# Fitting a nanobody to an archaeal CRM domain

The surface this nanobody covers, on an archaeal CRM domain-containing protein, is built mainly from two helices, with a strand and loops alongside. One helix offers a hydrophobic patch beside charged and polar side chains. The other mixes acidic residues with a valine and a lysine, then runs into a short loop.

Target sequence: MLQQKEIQLGKKGITPEFIKDIENRLEKHRNITLKVGVLKSIRPEGKADVKKYADELVEKLGEKYTVKTLGFSIFLRKWRKARVPKE

Starting nanobody sequence: QVQLVESGGGVVQPGRSLRLSCAASGFTGSILEMGWYRQAPGKQRELVASIKTFIGETNYADSVKGRFTISRDNSKNTMYLQMNSLKPEDTAVYYCARLVYLSASRQRFETYWGQGTQVTVSS

Backbone model:
């Protein structure tokens, strides 16, 4: 089922509403991975921009979330406990 | 060095109000969440109120809803707890705390605590 598994990050950027939407989706659907597509118009530096957005998402969502980038997409997952950094 | 300093505690009669302040200094990095916790003698520290700074969402313990209000003044780097209709069971040492995002490259988070301020509600 692809419903609730993909959203787009567009020209409005990472707003409080965008973060709240992510929180609601990942609370409603336990143990899923949410794909965030980064629209071309907001990534003129390509993958470097995608990485900046990924870092900002972690900052705004907090330690219970992890992020991975692949191509021009960001993959998010919420954990029940804070993610401990590995050595 | 980072510091969180609570103030505004004291001894008051039931039904009265107090306003706690938490002044912060020396912080670098992004503040994800701020909050007030309390610990009564012989009990574990418990959450009283918190703010998620980016979305502005607040959370309160059930025992204080409707009576306590958390707020902040970013220009003074200070967080507040307005405590109305105080009850004897609110007696505790109150601590402020900040959850801080320190490094994007390592995704490091750290919680900082103040030293506490005593609130005593008694006849």
């Amino acid at each position: 089922m692809l419903q609730q598994k993909e959203i787009q990050l567009g020209k409005k950027g990472i707003t409080p509403e965008f973060i709240k939407d992510i929180e609601n989706r990942l609370e409603k659907h336990r143990n899923i991975t949410l794909k965030v597509g980064v629209l071309k118009s907001i990534r003129p530096e390509g993958k470097a921009d995608v990485k900046k957005y990924a870092d900002e998402l972690v900052e705004k969502l907090g330690e219970k979330y992890t992020v991975k980038t692949l191509g021009f997409s960001i993959f998010l997952r919420k954990w029940r406990k804070a993610r401990v950094p590995k050595e | 060095q980072v510091q969180l300093v609570e103030s505004g505690g004291g001894v008051v009669q039931p039904g009265r109000s107090l306003r706690l302040s938490c002044a912060a200094s020396g912080f670098t990095g992004s503040i994800l969440e701020m909050g007030w916790y309390r610990q009564a003698p012989g009990k574990q520290r418990e959450l009283v109120a918190s703010i998620k700074t980016f979305i502005g969402e607040t959370n309160y313990a059930d025992s204080v809803k409707g009576r306590f209000t958390i707020s902040r003044d970013n220009s003074k780097n200070t967080m507040y707890l307005q405590m109305n209709s105080l009850k004897p069971e609110d007696t505790a040492v109150y601590y402020c705390a900040r959850l801080v995002y320190l490094s994007a490259s390592r995704q490091r988070f750290e919680t900082y605590w103040g030293q506490g301020t005593q609130v005593t509600v008694s006849s």

Residues are numbered sequentially along each chain, without an antibody numbering scheme. Of the binder's three variable loops, CDR2 covers the first helix around target Pro16, Ile19, Lys20 and Glu23. CDR1 and CDR3 meet the second around target Val58, Glu59 and Lys60. All structures and outcomes here are computed predictions, plausible but unverified by experiment.

## 1. Ser30Asn/Arg106Met

The binder with Ser30Asn/Arg106Met is predicted to underperform the starting design. In CDR1, Ser30 lies against target Glu59 and hydrogen-bonds to it, while Arg106 in CDR3 has no lasting contact. The variant cannot be placed reliably on the target. Disturbing the serine's bond is a plausible cause, but the two edits cannot be separated, and neither is kept.

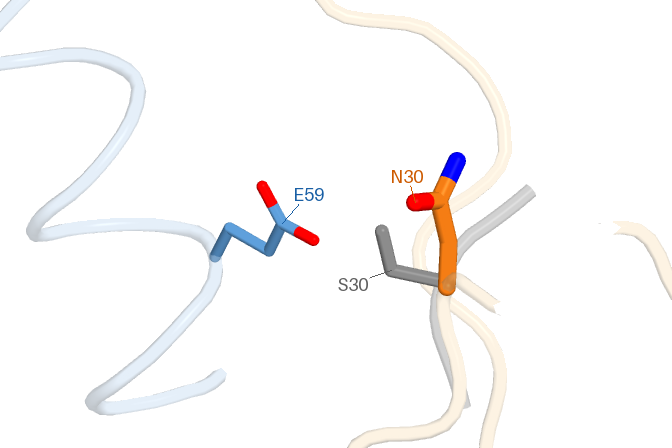
Ser30Asn beside target Glu59, with the old side chain in gray, the new one in orange and the target in blue. Each close-up shows one of several predicted models, with close polar atoms joined by dashes; the discussion ignores those that don't recur across predictions.

## 2. Ile55Thr

With Ile55Thr, the modeled binder appears to hold the target about as tightly. Ile55 in CDR2 rests on target Pro16 and Ile19. The smaller, more polar threonine meets target Ile19 and Lys20, making a backbone hydrogen bond with the lysine. Meanwhile, binder Glu57 loses its salt bridge to that lysine, so gain and loss may cancel. The starting design stays.

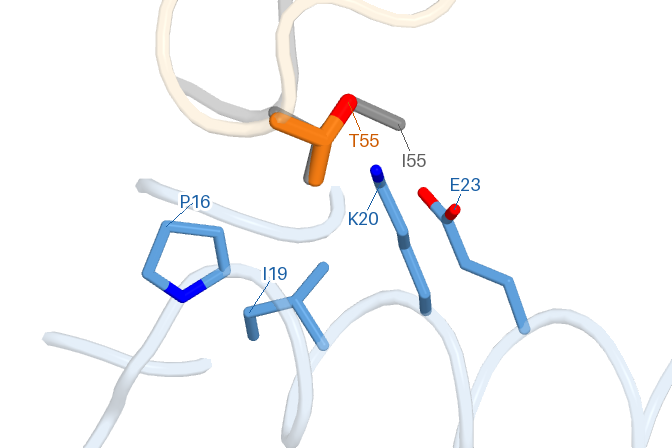
Ile55Thr with target Pro16, Ile19, Lys20 and Glu23.

## 3. Leu32Val

The model estimates that Leu32Val boosts binding. Leu32 in CDR1 leans on target Lys60, whereas the shorter valine only grazes target Glu59 and Gly62. Elsewhere, binder Leu99 gains contact with target Glu63. Removing bulk may let the neighboring CDR3 settle more comfortably. This becomes the best design so far.

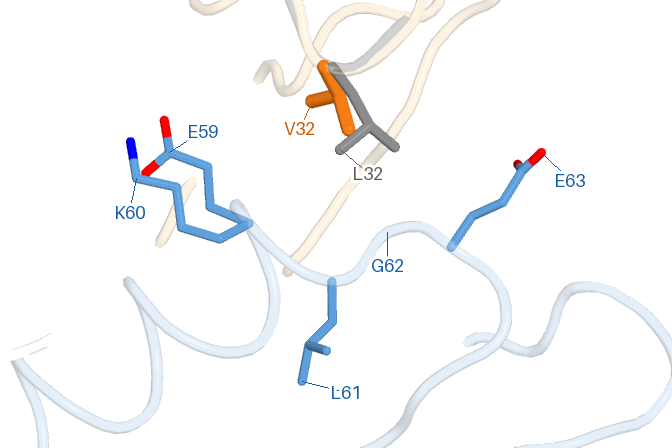
Leu32Val with the target stretch from Glu59 to Glu63.

## 4. Leu99Thr

The predicted effect of Leu99Thr on binding is roughly neutral. Leu99 in CDR3 lies against target Glu63, but threonine finds no consistent partner. Binder Ser30 and Ala104 also lose their packing against target Glu59 and Asp55, respectively. A new contact between binder Thr111 and target Pro85 may compensate. Leucine is retained.

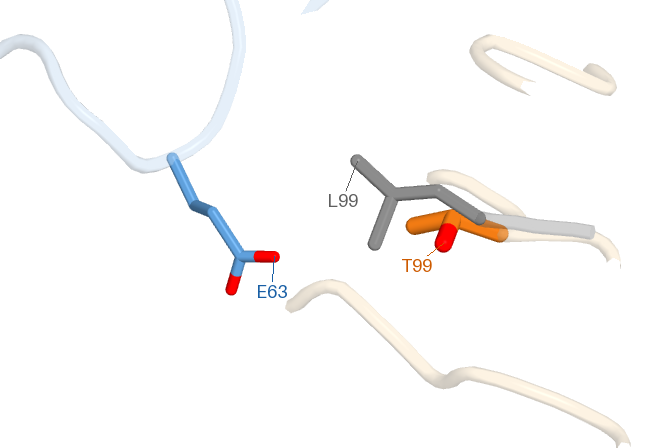
Leu99Thr beside target Glu63.

## 5. Tyr101Asp

When Tyr101Asp is modeled, the complex is greatly destabilized. Tyr101 in CDR3 sits against target Asp55 and Glu59 and hydrogen-bonds to the former. The variant's position is too uncertain to read new contacts from it. Still, exchanging a broad ring for a negative charge beside two acids probably costs packing and adds repulsion. The edit is dropped.

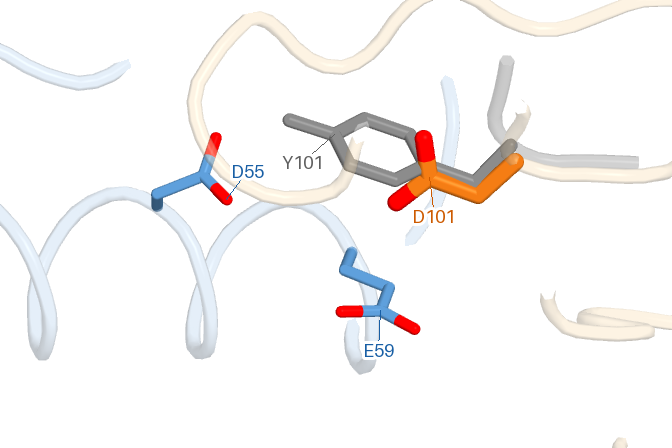
Tyr101Asp laid onto the earlier design's pose, with target Asp55 and Glu59.

## 6. Ile55Thr/Glu57Arg

When you put Ile55Thr/Glu57Arg into the binder, predicted affinity rises. In CDR2, Glu57 sits near the like charge of target Glu23. Arginine turns that pairing into a salt bridge and adds a hydrogen bond to target Asn24. Binder position 55 trades target Pro16 for Lys20 while keeping Ile19. Binder Lys52 also gains a hydrogen bond to the backbone of target Leu61, and binder Ala104 leaves target Asp55.

Because Ile55Thr alone is neutral in the starting design, the charge reversal is the likelier source of the gain, though the edits may cooperate. Both are carried forward.

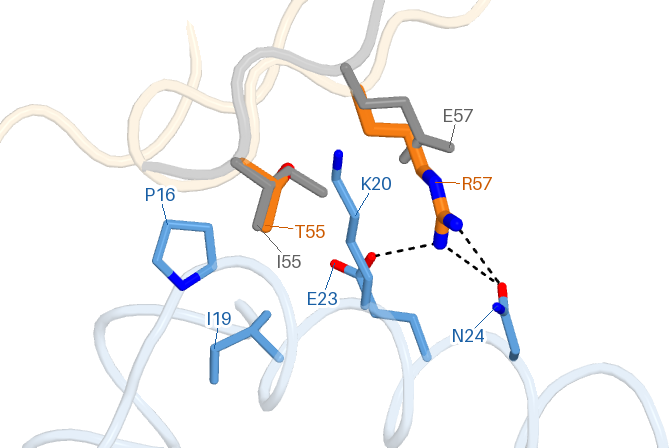
Ile55Thr/Glu57Arg with target Pro16, Ile19, Lys20, Glu23 and Asn24.

## 7. Arg57Leu

The binder with Arg57Leu is expected to underperform the best design so far. Leucine can lie along target Lys20, but it has no polar group to replace arginine's bonds to target Glu23 and Asn24. This suggests that the position benefits from actively pairing with the target, beyond simply avoiding repulsion. Arginine stays.

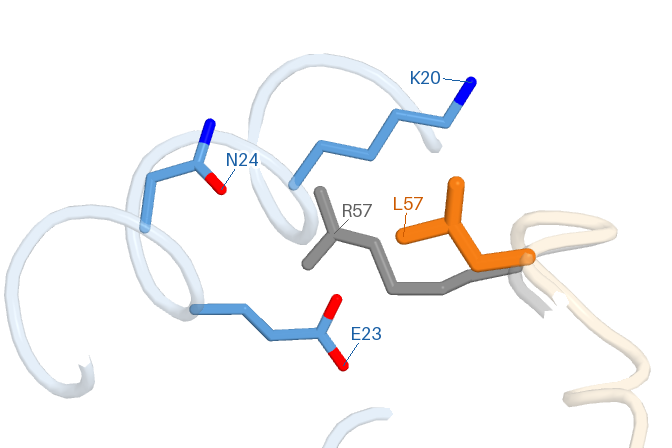
Arg57Leu with target Lys20, Glu23 and Asn24.

## 8. Tyr101Leu

With Tyr101Leu, the modeled binder appears to bind more tightly. Both side chains rest on target Glu59, so the contact changes lie elsewhere in CDR3. Binder Ala104 regains target Asp55, and binder Gln107 exchanges a hydrogen bond to that aspartate for one to the backbone of target Val67. Leucine may preserve useful packing while allowing the loop to sit better. This is now the best design so far.

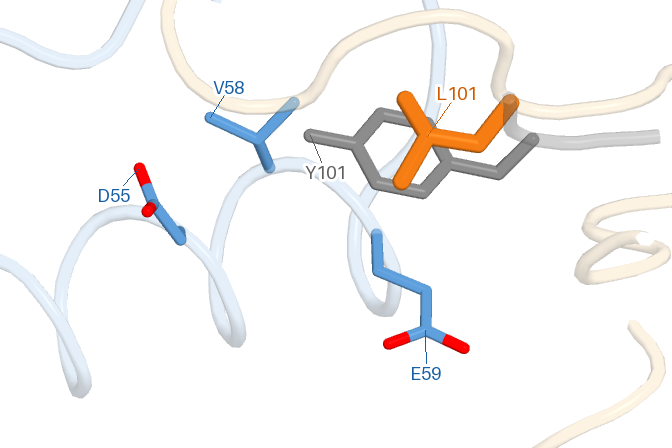
Tyr101Leu with target Asp55, Val58 and Glu59.

## 9. Phe109Arg

The model estimates that Phe109Arg sharply diminishes binding. Phe109 in CDR3 covers target Val58, Gly62 and Glu63. Arginine still lies against the last two and hydrogen-bonds to the target backbone at Val58 and Gly62. However, packing against the valine disappears, as does binder Leu99's contact with target Glu63. The new polar bonds apparently cannot replace a flat, nonpolar ring, and phenylalanine is kept.

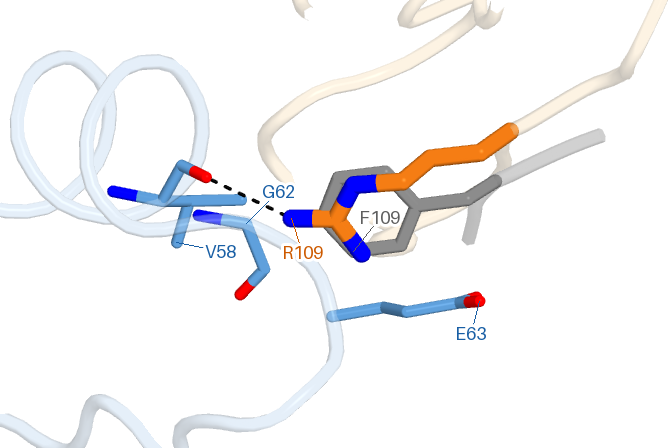
Phe109Arg with target Val58, Gly62 and Glu63.

## 10. Phe54Leu

The computed effect of Phe54Leu on binding is strongly detrimental. Phe54 in CDR2 spans both helices, touching target Ile14, Thr15, Pro16, Ile19 and Lys60. Leucine keeps the last three but loses the loop residues. Hydrophobic character alone seems insufficient without the ring's reach, and the edit is set aside.

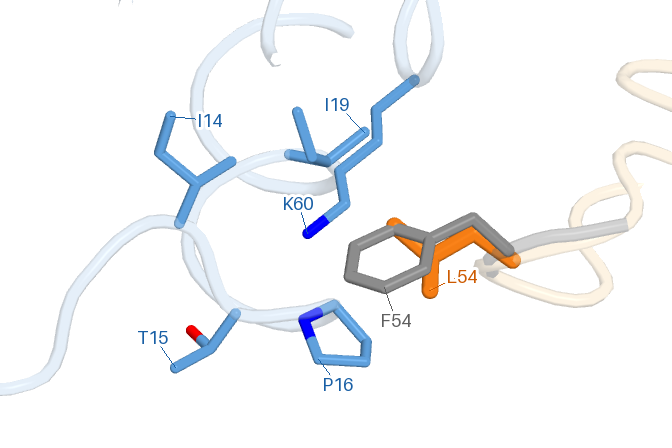
Phe54Leu with target Ile14, Thr15, Pro16, Ile19 and Lys60.

## 11. Leu99Arg

When Leu99Arg is modeled, the complex is destabilized. Arginine keeps leucine's contact with target Glu63 and adds a salt bridge, while binder Val32 settles against target Glu59. These gains do not explain the result. One possibility is that the bridge fails to repay the cost of stripping water from the charges. Leucine remains.

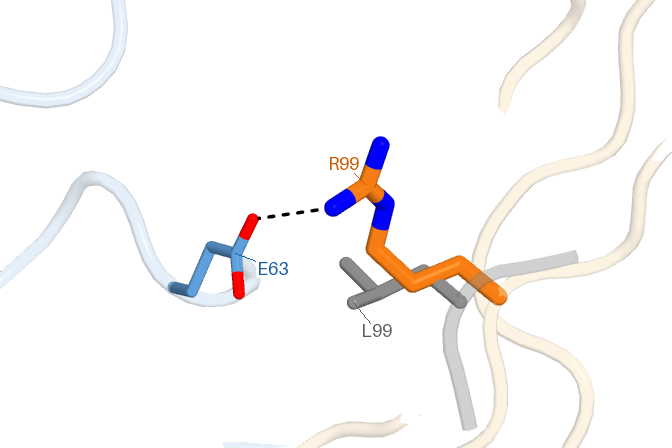
Leu99Arg beside target Glu63.

## 12. Leu99Tyr

When you put Leu99Tyr into the binder, predicted affinity falls. Tyrosine only brushes target Glu63, where leucine sits snugly, although binder Val32 again gains contact with target Glu59. The rigid ring may fit this space poorly despite offering more surface. The edit is not kept.

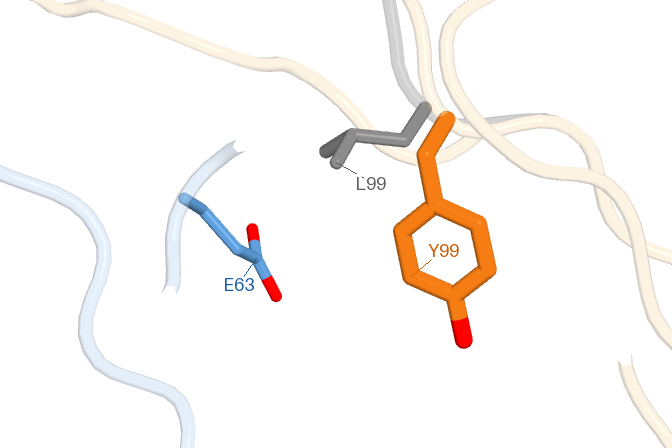
Leu99Tyr beside target Glu63.

## 13. Phe54Ile

The binder with Phe54Ile is predicted to fall far short of the best design so far. Isoleucine retains target Lys60 but loses the ring's contacts with target Ile14, Thr15, Pro16 and Ile19. Together with Phe54Leu, this points to a need for a broad aromatic side chain. Phenylalanine stays.

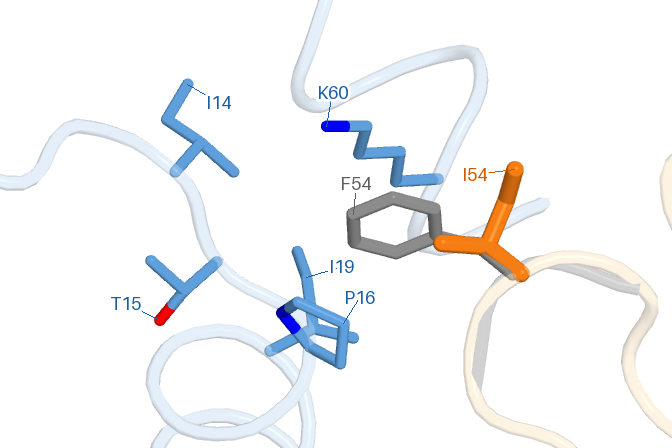
Phe54Ile with target Ile14, Thr15, Pro16, Ile19 and Lys60.

## 14. Ala104Tyr/Gln107Met

With Ala104Tyr/Gln107Met, the modeled binder appears to bind much less tightly. In CDR3, Ala104 tucks against target Asp55 and Val58. Tyrosine keeps the aspartate but trades the valine for packing and a hydrogen bond with target Glu59. Gln107 touches target Val58 and Val67, whereas methionine touches Val58 and Thr66 and lacks the hydrogen bond to the Val67 backbone.

Target Val58 also loses binder Phe109 and gains binder Leu101. Added bulk, the missing bond or both could be responsible, and neither edit is carried forward.

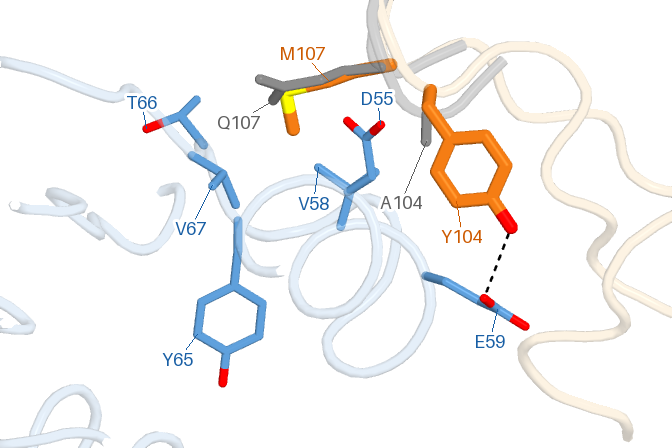
Ala104Tyr/Gln107Met with target Asp55, Val58, Glu59, Tyr65, Thr66 and Val67.

## 15. Val32Leu

The model estimates that Val32Leu greatly diminishes binding. The restored leucine presses on target Glu59, where valine only skims Glu59 and Gly62. The contacts alone do not account for so large a loss, but it agrees with design 3 in suggesting that extra bulk here hinders the fit. Valine is retained.

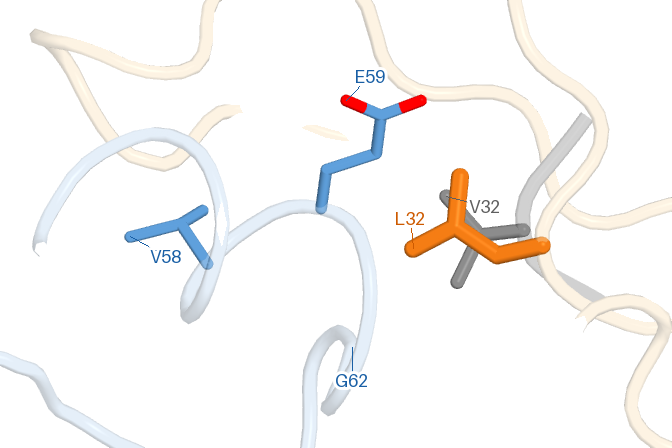
Val32Leu with target Val58, Glu59 and Gly62.

## 16. Thr55Ile/Arg57His

The predicted effect of Thr55Ile/Arg57His on binding is detrimental. Binder Thr55 now touches target Pro16, Ile19 and Lys20, and isoleucine gives up the lysine. Histidine scarcely reaches target Lys20 and Glu23, losing arginine's salt bridge and its hydrogen bond to target Asn24. Binder Phe54 also slips off target Ile14. The lost polar bonds are a likely cause, though neither edit is isolated. Both are dropped.

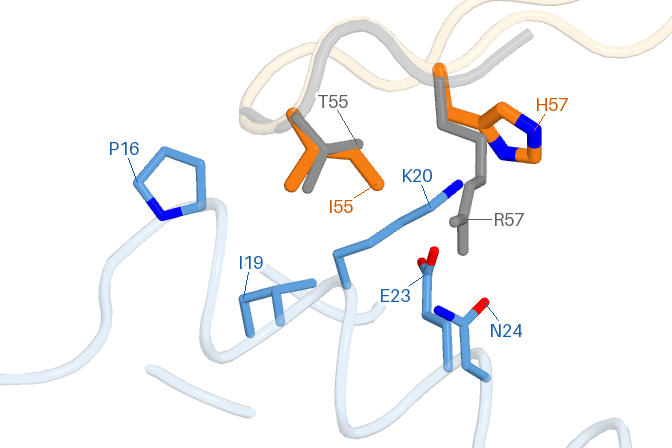
Thr55Ile/Arg57His with target Pro16, Ile19, Lys20, Glu23 and Asn24.

## 17. Ala104Ile

When Ala104Ile is modeled, the complex is destabilized. Alanine fits against target Asp55 and Val58, but the larger isoleucine contacts only the aspartate. Its branched side chain may hold CDR3 away from the helix. Alanine stays.

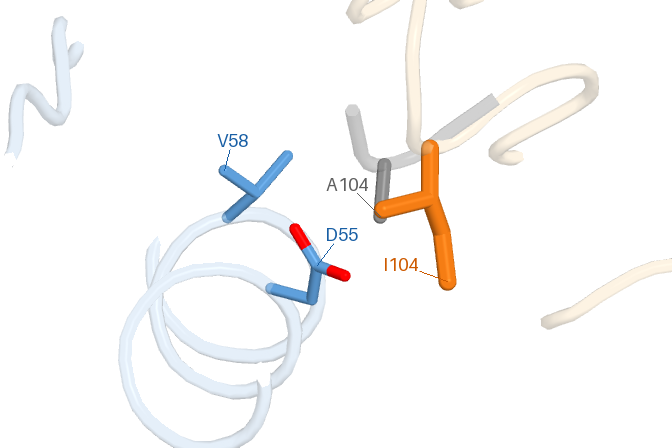
Ala104Ile with target Asp55 and Val58.

## 18. Arg57Lys

When you put Arg57Lys into the binder, computed affinity falls. Lysine preserves the salt bridge to target Glu23 but loses the packing against target Lys20 and the hydrogen bond to target Asn24. Charge therefore seems to be only part of arginine's value, since its broad guanidinium group can engage several partners at once. Arginine is kept.

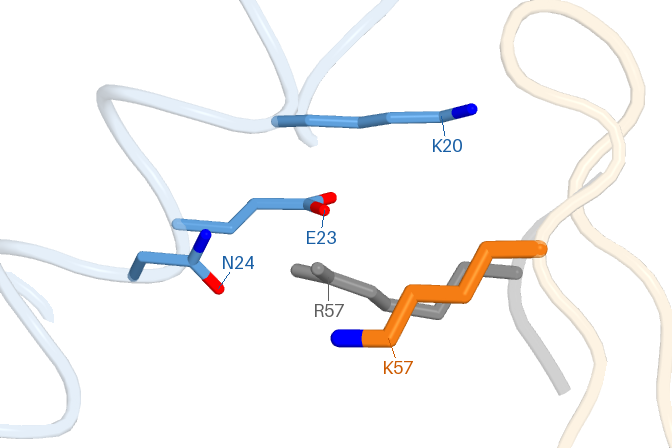
Arg57Lys with target Lys20, Glu23 and Asn24.

## The best design overall

Design 8 is the best overall. It carries Leu32Val/Ile55Thr/Glu57Arg/Tyr101Leu and is predicted to bind far better than the start.

Final sequence: QVQLVESGGGVVQPGRSLRLSCAASGFTGSIVEMGWYRQAPGKQRELVASIKTFTGRTNYADSVKGRFTISRDNSKNTMYLQMNSLKPEDTAVYYCARLVLLSASRQRFETYWGQGTQVTVSS

Its interface is modeled with confidence and extends into the binder's framework, where Arg45 forms a salt bridge with target Glu87 and Trp113 rests on target Pro85.

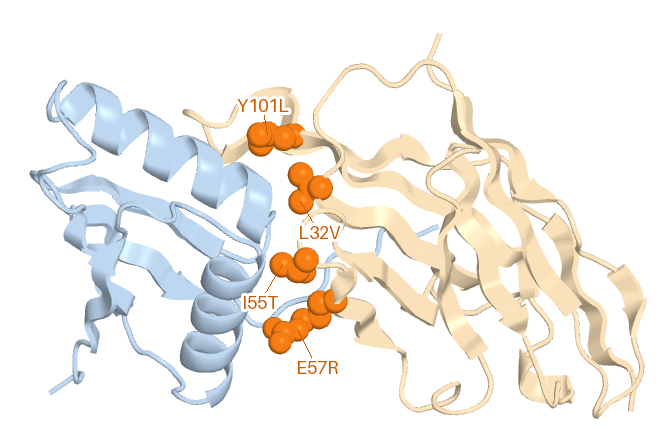
The whole final complex, with the target in pale blue, the binder in pale orange and side chains that differ from the start as orange spheres.

## What this target wants from a binder

The predictions favor two aromatic anchors on the binder: Phe54 across the patch from target Ile14 to Ile19 and over to Lys60, and Phe109 on target Val58, Gly62 and Glu63. They also favor Arg57, which pairs with both target Glu23 and Asn24. Threonine is acceptable at binder position 55, without a demonstrated benefit of its own. Binder Ser30 and Gln107 supply hydrogen bonds to target Glu59 and the Val67 backbone, although neither is tested alone.

Around these contacts, the predictions favor small or medium nonpolar side chains on the binder: Val32, Leu99, Leu101 and Ala104, with threonine also tolerated at 99. They argue against extra bulk at 32 and 104, acids at 57 and 101, aliphatic replacements at 54, and arginine or tyrosine at 99. Even beside an acidic surface, positive charge is not favored everywhere, and the ring at 109 is predicted to be worth much more than the hydrogen bonds an arginine makes in its place.